# Shaping a minibinder against a DeoR family transcriptional regulator

The binder covers a surface made of a β-strand near the target's C-terminus and the helices and loops around it. This surface offers backbone hydrogen-bonding groups and a patch of nonpolar side chains, bordered by charged residues. The target is a DeoR family transcriptional regulator from Bacilli.

Target sequence: MLTEERQQIILDLLNKQNVVHLHQLCELLNASESTIRRDLSQLDKEGKLTRIHGGAKRKYTVEREFAYHEKTVKNIHSKEEVGKIAASLVEEGDTIFIDAGTTTLKMIPYLKEKKIRVVTNGIHHSLALSEEGINTYLLGGQLKEGTKAIIGPSAQMQLEQYRFRKAFLGMNGVDPEFGYTTPDEDEAMIKRLAIARSSQSFVCVDNTKFGKVSFCKVADIEDCDLVTIELTDGQLAATSEKTMIYQKETK

Starting minibinder, 93 residues: VDLDRKERRLRRAFEFLQSFSGEVEAEIEEDKESGLVKLGVDRIDKRGEPVSYVIYLPKELKDAMERFAKEYAEKAERDDKRGKKKRFRYRVR

Structure prediction before any mutation:
């Protein structure tokens, strides 16, 4: 068995169980203690798990600010795929909320000519929706410079007047234990209200958001369906116990 | 009940598939290694473009998924005979 294959099995099991023990892994993988200790030490050094006495535990990453250039061409493609699937879940006649996010922005070209109503707190989203000829409501309120999201008490009061069939939300962190999280408290409040005002909610993220935890909890995993891409089998198993996951089939 | 909530969300997903005018193909597959059940969906959108995805579900929802697929395939067949041009087909692997 290749070292990379063995190490991926360790990580997949860890995503399922939160904790793995050395003897469990030796038996499962038919490998010596020295081999498994080396694997666990290497994965710990790479930041993919946390070593503990006699084993390892699942690691989550507290979110840090990402530089724009850290995203790759693959990451852009992933957002387009997520956006396409999310848009396909929108029915004619729906009234929906679309959250200000780069992934949810990728939905909008696929909503062309649907007879729907969209409420959004995203400046870029409102412009794109209007260009597609969609009946668009833009929330009013404070503009957050970095994300171009509209936030604050005025936006919250407007959301409280509406009821949505579906909400489509961006998220900074998705973790089976810690839930859906985002770093900004004002954005978190908009997301919470959108969920509370919707019959169904969909979190739309690429796989880079898995295992990350931000300062503010938005919801439990069970509260929203998940639209994503390229989750590992271990991530799928752990998360699908709690909610429905929509993605392209992995090979 | 947690399972009951999951079944209601699954039924809403099938209601959406049934509401779509046009052809929908679904494939139900149990992955015995992962313990997941997959609902593969293939359809053509309003613009004629293909849309495909998989819904991953826990194993305990397999029976509900098969019941809903049968229910909505029968409904689609009745609607097609009434000239509504709805086609929902499914198979279990």
């Amino acid at each position: 068995m290749l070292t990379e294959e063995r190490q991926q099995i360790i990580l997949d099991l860890l995503n399922k169980q939160n904790v793995v023990h050395l003897h469990q892994l030796c038996e499962l993988l038919n490998a010596s203690e020295s081999t498994i200790r080396r694997d666990l030490s290497q994965l710990d050094k790479e930041g993919k798990l946390t070593r503990i006495h006699g084993g390892a535990k699942r690691k989550y990453t507290v979110e840090r600010e990402f530089a724009y250039h850290e995203k790759t061409v693959k990451n852009i493609h992933s957002k387009e795929e997520v956006g396409k699937i999310a848009a396909s879940l929108v029915e004619e006649g729906d009234t929906i909320f679309i959250d200000a996010g780069t992934t949810t922005l990728k939905m909008i070209p696929y909503l062309k000519e649907k007879k729907i109503r969209v409420v959004t707190n995203g400046i870029h989203h409102s412009l794109a929706l209007s260009e597609e000829g969609i009946n668009t409501y833009l929330l009013g309120g404070q503009l957050k410079e970095g994300t171009k999201a509209i936030i604050g008490p005025s936006a919250q009061m407007q959301l409280e007047q509406y009821r949505f069939r579906k909400a489509f939300l961006g998220m900074n962190g998705v973790d089976p234990e810690f839930g859906y999280t985002t770093p900004d408290e004002d954005e978190a409040m908009i997301k919470r209200l959108a969920i509370a005002r919707s019959s169904q909610s969909f979190v739309c993220v690429d796989n880079t958001k898995f295992g990350k935890v931000s300062f503010c909890k938005v919801a439990d995993i069970e509260d929203c369906d998940l639209v994503t891409i390229e989750l590992t089998d271990g991530q799928l198993a752990a998360t699908s116990e709690k909610t429905m996951i929509y993605q392209k089939e992995t090979k | 009940v947690d399972l009951d909530r999951k079944e209601r969300r699954l039924r809403r997903a099938f209601e959406f598939l049934q509401s779509f005018s046009g052809e929908v193909e679904a494939e139900i597959e149990e992955d015995k290694e992962s313990g997941l059940v997959k609902l593969g969906v293939d359809r053509i959108d309003k613009r004629g473009e293909p849309v495909s995805y998989v819904i991953y579900l826990p194993k305990e929802l397999k029976d509900a998924m098969e019941r809903f697929a049968k229910e909505y395939a029968e409904k689609a067949e009745r609607d097609d005979k009434r000239g509504k041009k709805k086609r929902f087909r499914y198979r279990v692997r």

All structures here are predicted, and each verdict on binding comes from scoring the modelled interface, with nothing measured.

The binder meets the target mainly through its first helix and third strand. Each step makes one or more changes to the parent, meaning the best binder so far.

## Step 1: Positions 5, 10 and 52

R5V and L10E in the first helix, with S52E in the third strand, leave predicted affinity about level. The binder gives up the salt bridge from Arg5 to target Asp223 and the nonpolar contact from Leu10 to target Met244, while position 52 stays peripheral. Binder Arg9 finds new partners in target Glu241 and Lys242, which may compensate. The parent is kept.

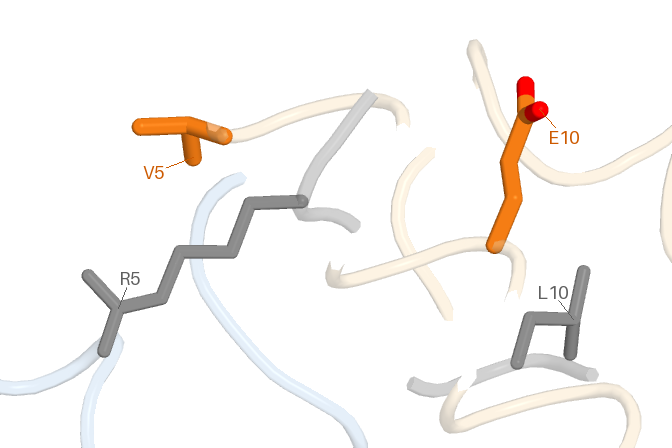
R5V and L10E, with the old binder laid onto the new pose, old side chains gray and new ones orange; target residues, blue elsewhere, are too distant to appear. The close-ups each come from a single predicted structure, whose polar contacts are dashed; some don't hold up in repeat predictions, and the text doesn't count them.

## Step 2: Positions 19, 36 and 52

With S19H, L36Y and S52W, predicted affinity decreases sharply. His19 rests against target Glu91, Tyr36 retains leucine's contacts with target Leu236 and Ala237, and Trp52 forms a backbone hydrogen bond with target Glu249. Although binder Arg43 loses a hydrogen bond, these mostly added contacts do not explain the decline. The changes are discarded.

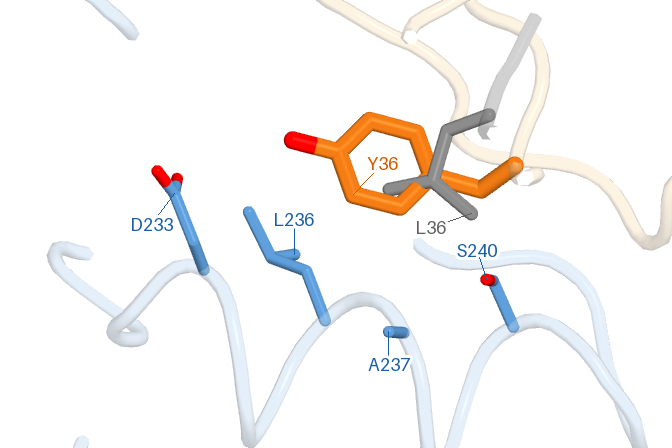
L36Y beside target Asp233, Leu236, Ala237 and Ser240.

## Step 3: Positions 5, 16 and 53

The variant carrying R5H, F16Y and Y53H is inferior by the score. His5 lacks the salt bridge to target Asp223, Tyr16 covers less of the target's Ser88 to Glu91 segment, and His53 loses tyrosine's packing against target Ile85 and Tyr246. Reduced packing may contribute, but no single change can be blamed.

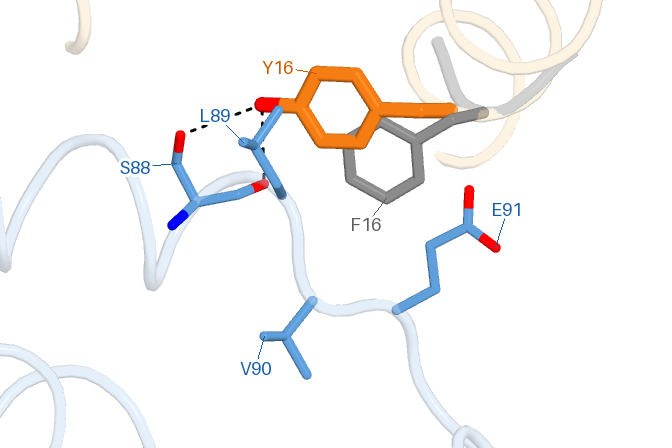
F16Y beside target Ser88, Leu89, Val90 and Glu91.

## Step 4: Positions 9, 36 and 52

Combining R9H, L36Y and S52W decreases predicted affinity. Binder Arg9 has a salt bridge to target Asp225 and hydrogen bonds to target Glu222, Cys224 and Thr243. The shorter histidine instead leans on target Gln200 and Met244, and the binder shifts. Since L36Y and S52W also appear in step 2, they are suspects too.

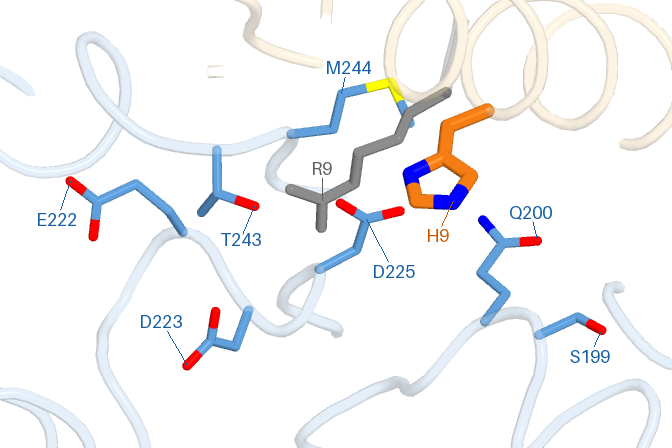
R9H with target Gln200, Glu222, Asp225, Thr243 and Met244.

## Step 5: Position 56

Y56E alone produces a large decrease in predicted affinity. In the parent's third strand, Tyr56 lies against target Leu236 and Gln247 while its backbone pairs with target Ile245. With glutamate there, the binder cannot be placed reliably. The aromatic ring probably supports the strand pairing in a way that a charged, flexible side chain cannot.

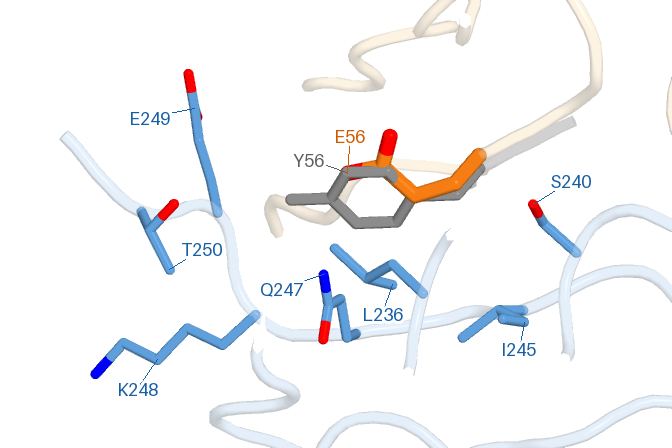
Y56E with target Leu236, Ile245, Gln247 and Glu249.

## Step 6: Position 43

R43D, a charge reversal in the second strand, roughly ties with the parent by the score. The hydrogen bond to the backbone of target Ser88 disappears and the binder repositions, letting its Arg12 form a salt bridge with target Glu91. The lost bond seems replaceable. The starting design remains the parent.

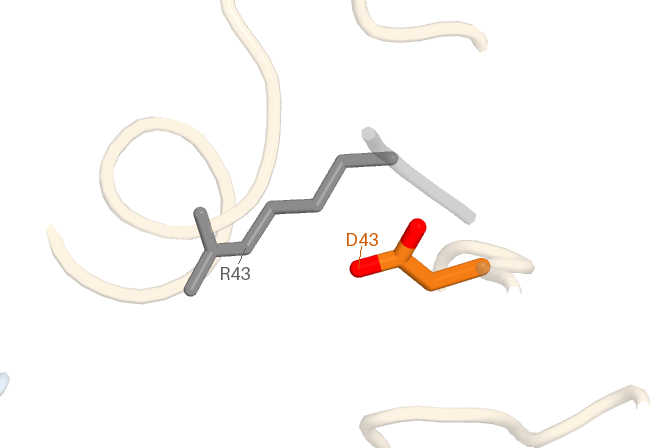
R43D, with the old binder laid onto the new pose and no target residue near enough to draw.

## Step 7: Position 16

F16V, in the first helix, increases predicted affinity greatly. Phenylalanine spans target Ser88 through Glu91, whereas valine touches just Leu89 and Glu91, and binder Ser19 now settles against that same glutamate. A compact side chain may let the helix sit more comfortably than an aromatic ring does, a reading compatible with the tyrosine in step 3. F16V is carried forward.

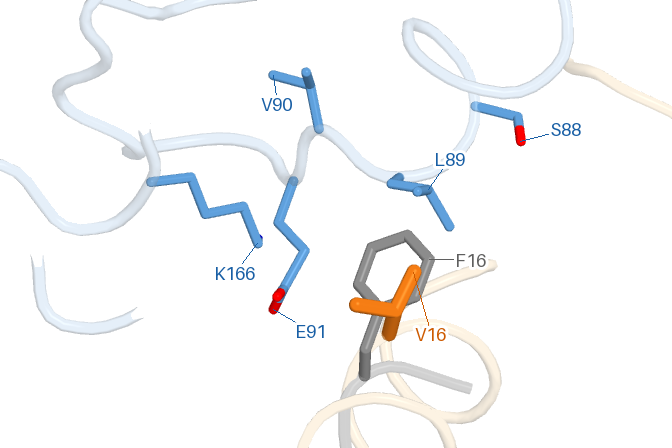
F16V with target Ser88, Leu89, Val90, Glu91 and Lys166.

## Step 8: Positions 13, 19 and 56

A13V, S19K and Y56K give a design inferior to the new parent by the score. Val13 gains contact with target Tyr246, but Lys19 only grazes target Glu91. Lys56 forms salt bridges with target Asp233 and Glu249 while losing the backbone bond to target Ile245. The new ion pairs may be a poor exchange for the ring and its strand pairing.

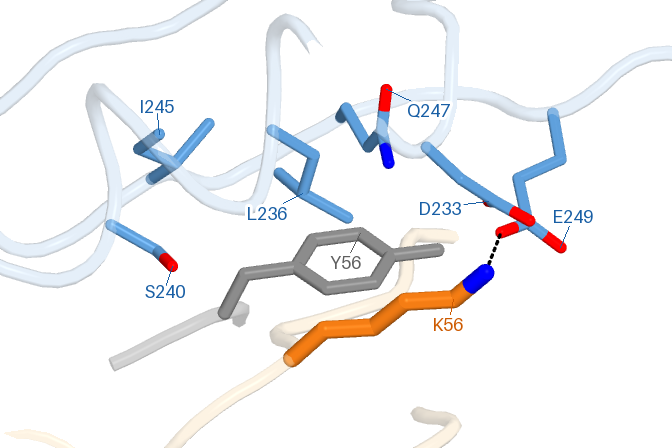
Y56K with target Asp233, Leu236, Ile245 and Glu249.

## Step 9: Positions 12, 53 and 55

After R12N, Y53W and I55K, predicted affinity decreases steeply. The model finds no dependable arrangement, so only the parent's contacts offer clues. There, Arg12 hydrogen-bonds to target Ser199, Tyr53 meets target Ile85 and Tyr246, and Ile55 covers target Met244 and Tyr246. Putting a lysine charge on this nonpolar patch is a plausible cause, though tryptophan's bulk could also matter.

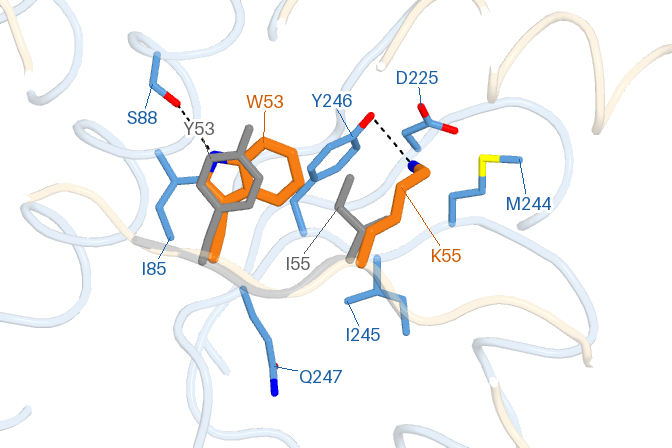
Y53W and I55K with target Ile85, Met244 and Tyr246.

## Step 10: Positions 9, 46 and 53

R9E, K46A and Y53Q make little difference to predicted affinity. Salt bridges to target Asp225 and Glu92 vanish, Glu9 sits near the like charge of target Asp225, and Gln53 makes only glancing contacts. New contacts from binder Val1 and Lys6 may help, but the tie is not well explained. The parent stays, although neither its Arg9 nor its Tyr53 appears indispensable.

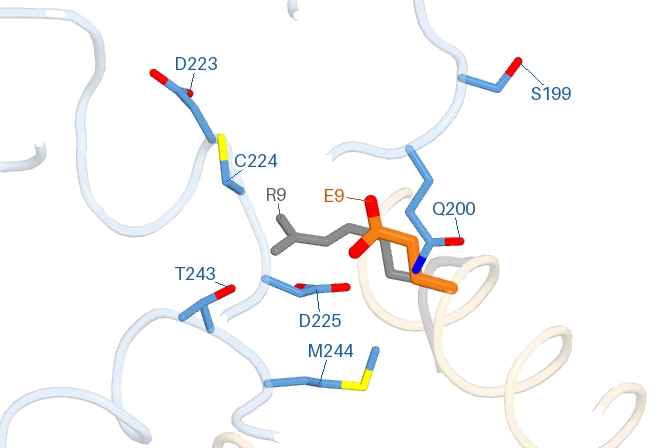
R9E with target Gln200, Asp223, Asp225 and Thr243.

## Step 11: Positions 12, 56 and 58

The combination of R12H, Y56K and P58I is far inferior by the score. In the parent, Arg12 contacts target Ser199 and Gln200, Tyr56 pairs with target Ile245, and Pro58 rests on target Ser240 and Glu241. The variant's placement is too uncertain for its contacts to be read. Losing Tyr56 is a likely contributor, given step 5.

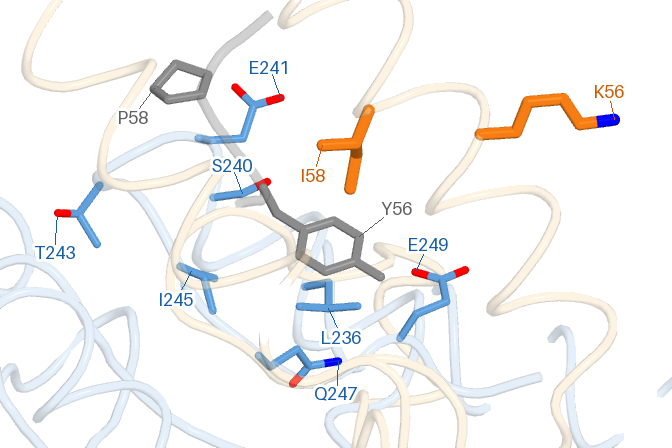
Y56K and P58I, laid onto the parent's pose, with target Leu236, Ser240, Glu241 and Ile245.

## Step 12: Positions 6, 12 and 51

With K6L, R12N and V51L, predicted affinity increases. Leu6 exchanges lysine's hydrogen bond to the backbone of target Glu241 for packing against target Thr243. Leu51, longer than valine, reaches target Lys84, while Asn12 merely brushes target Gln200. Added nonpolar contact may outweigh the lost polar bonds, but the contributions cannot be separated. All three changes enter the parent.

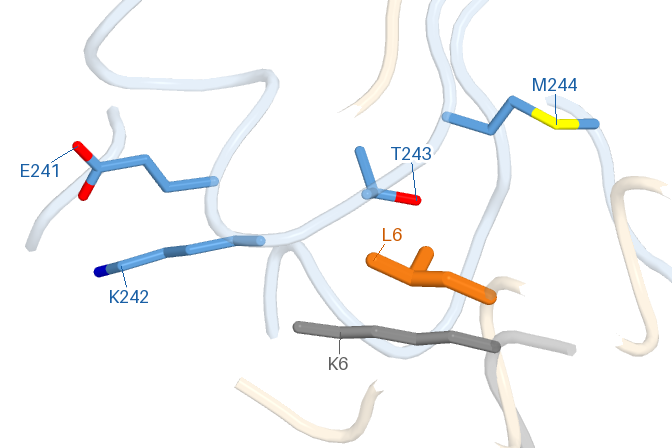
K6L beside target Glu241, Lys242, Thr243 and Met244.

## Step 13: Positions 51, 56 and 57

L51I, Y56E and L57F, all in the third strand, decrease predicted affinity by a wide margin. Position 51 moves from target Lys84 to Ser88, and Phe57 loses leucine's close fit against target Met244. Glu56 keeps the backbone bond to target Ile245 but lies near target Glu249, where repulsion is likely. Preserving that backbone bond is apparently not enough.

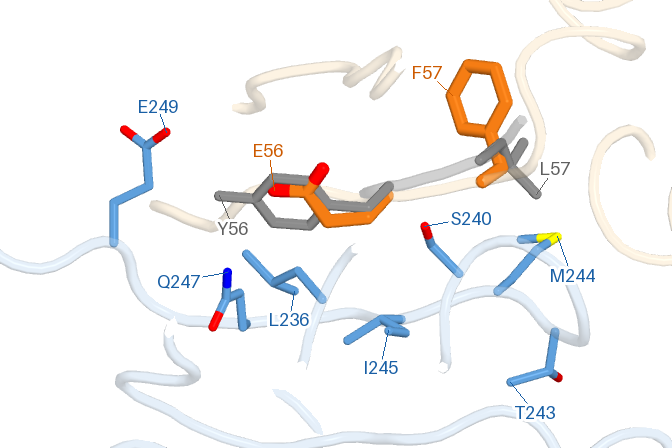
Y56E and L57F with target Leu236, Met244, Ile245 and Glu249.

## Step 14: Positions 20, 34 and 54

The design with F20E, S34L and V54T is superior by the score. Where Phe20 has no lasting contact, Glu20 forms a salt bridge with target Lys114 and a hydrogen bond to the backbone of target Glu92, despite that residue's like charge. Leu34 adds packing from a loop onto target Asp233 and Ala237. Thr54 keeps valine's branched shape and backbone pairing with target Gln247, and adds a hydrogen bond to target Glu249. Any of these could help, and all are carried forward.

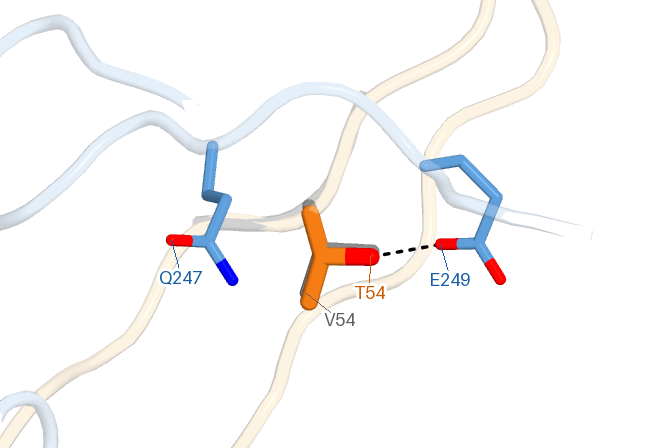
V54T beside target Gln247 and Glu249.

## Step 15: Position 10

L10M leaves predicted affinity essentially unchanged. Methionine makes looser contact with target Met244 than leucine does. Together with step 1, this suggests that binder position 10 is tolerant. The parent keeps its leucine.

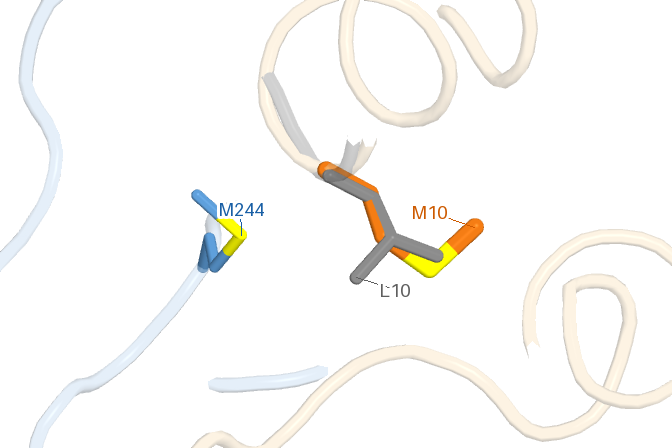
L10M beside target Met244.

## The resulting design

The best design comes from step 14 and is far superior to the start by the score, with a confidently predicted interface. It carries K6L, R12N, F16V, F20E, S34L, V51L and V54T.

Final sequence: VDLDRLERRLRNAFEVLQSESGEVEAEIEEDKELGLVKLGVDRIDKRGEPLSYTIYLPKELKDAMERFAKEYAEKAERDDKRGKKKRFRYRVR

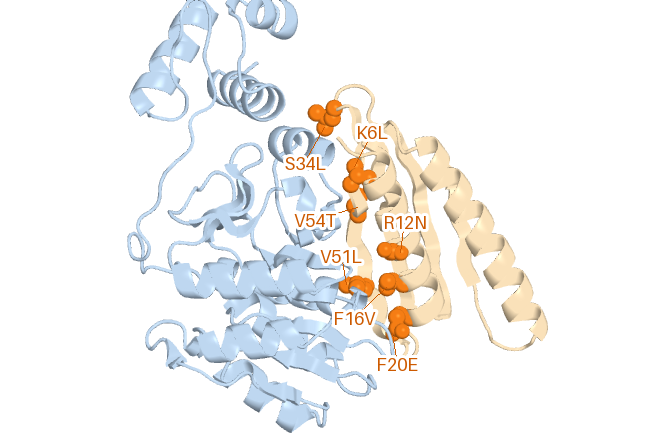
The whole final complex, with the target pale blue, the binder pale orange and side chains that differ from the start as orange spheres.

## What this target wants from a binder

The predictions favor a binder strand that pairs with target Ile245 and Gln247 and covers the neighboring nonpolar surface. Binder Tyr56 has the strongest support, since every variant replacing it with a charged residue scores lower. Binder Ile55 and Leu57 supply aliphatic cover for target Met244, although neither is tested alone.

In the binder's first helix, the clearest preference is for compact valine over phenylalanine at position 16. Around the edges, the predictions favor leucines at binder positions 6, 34 and 51, glutamate at 20 facing target Lys114, and threonine at 54 facing target Glu249, each supported only as part of a group. Binder positions 10 and 43 tolerate the single changes tried.

The features to avoid are charge at binder position 56, probably charge at 55, aromatic bulk at 16, and possibly large rings at 36 and 52 together. Extra contacts do not by themselves raise predicted affinity, and a smaller side chain can be the better fit.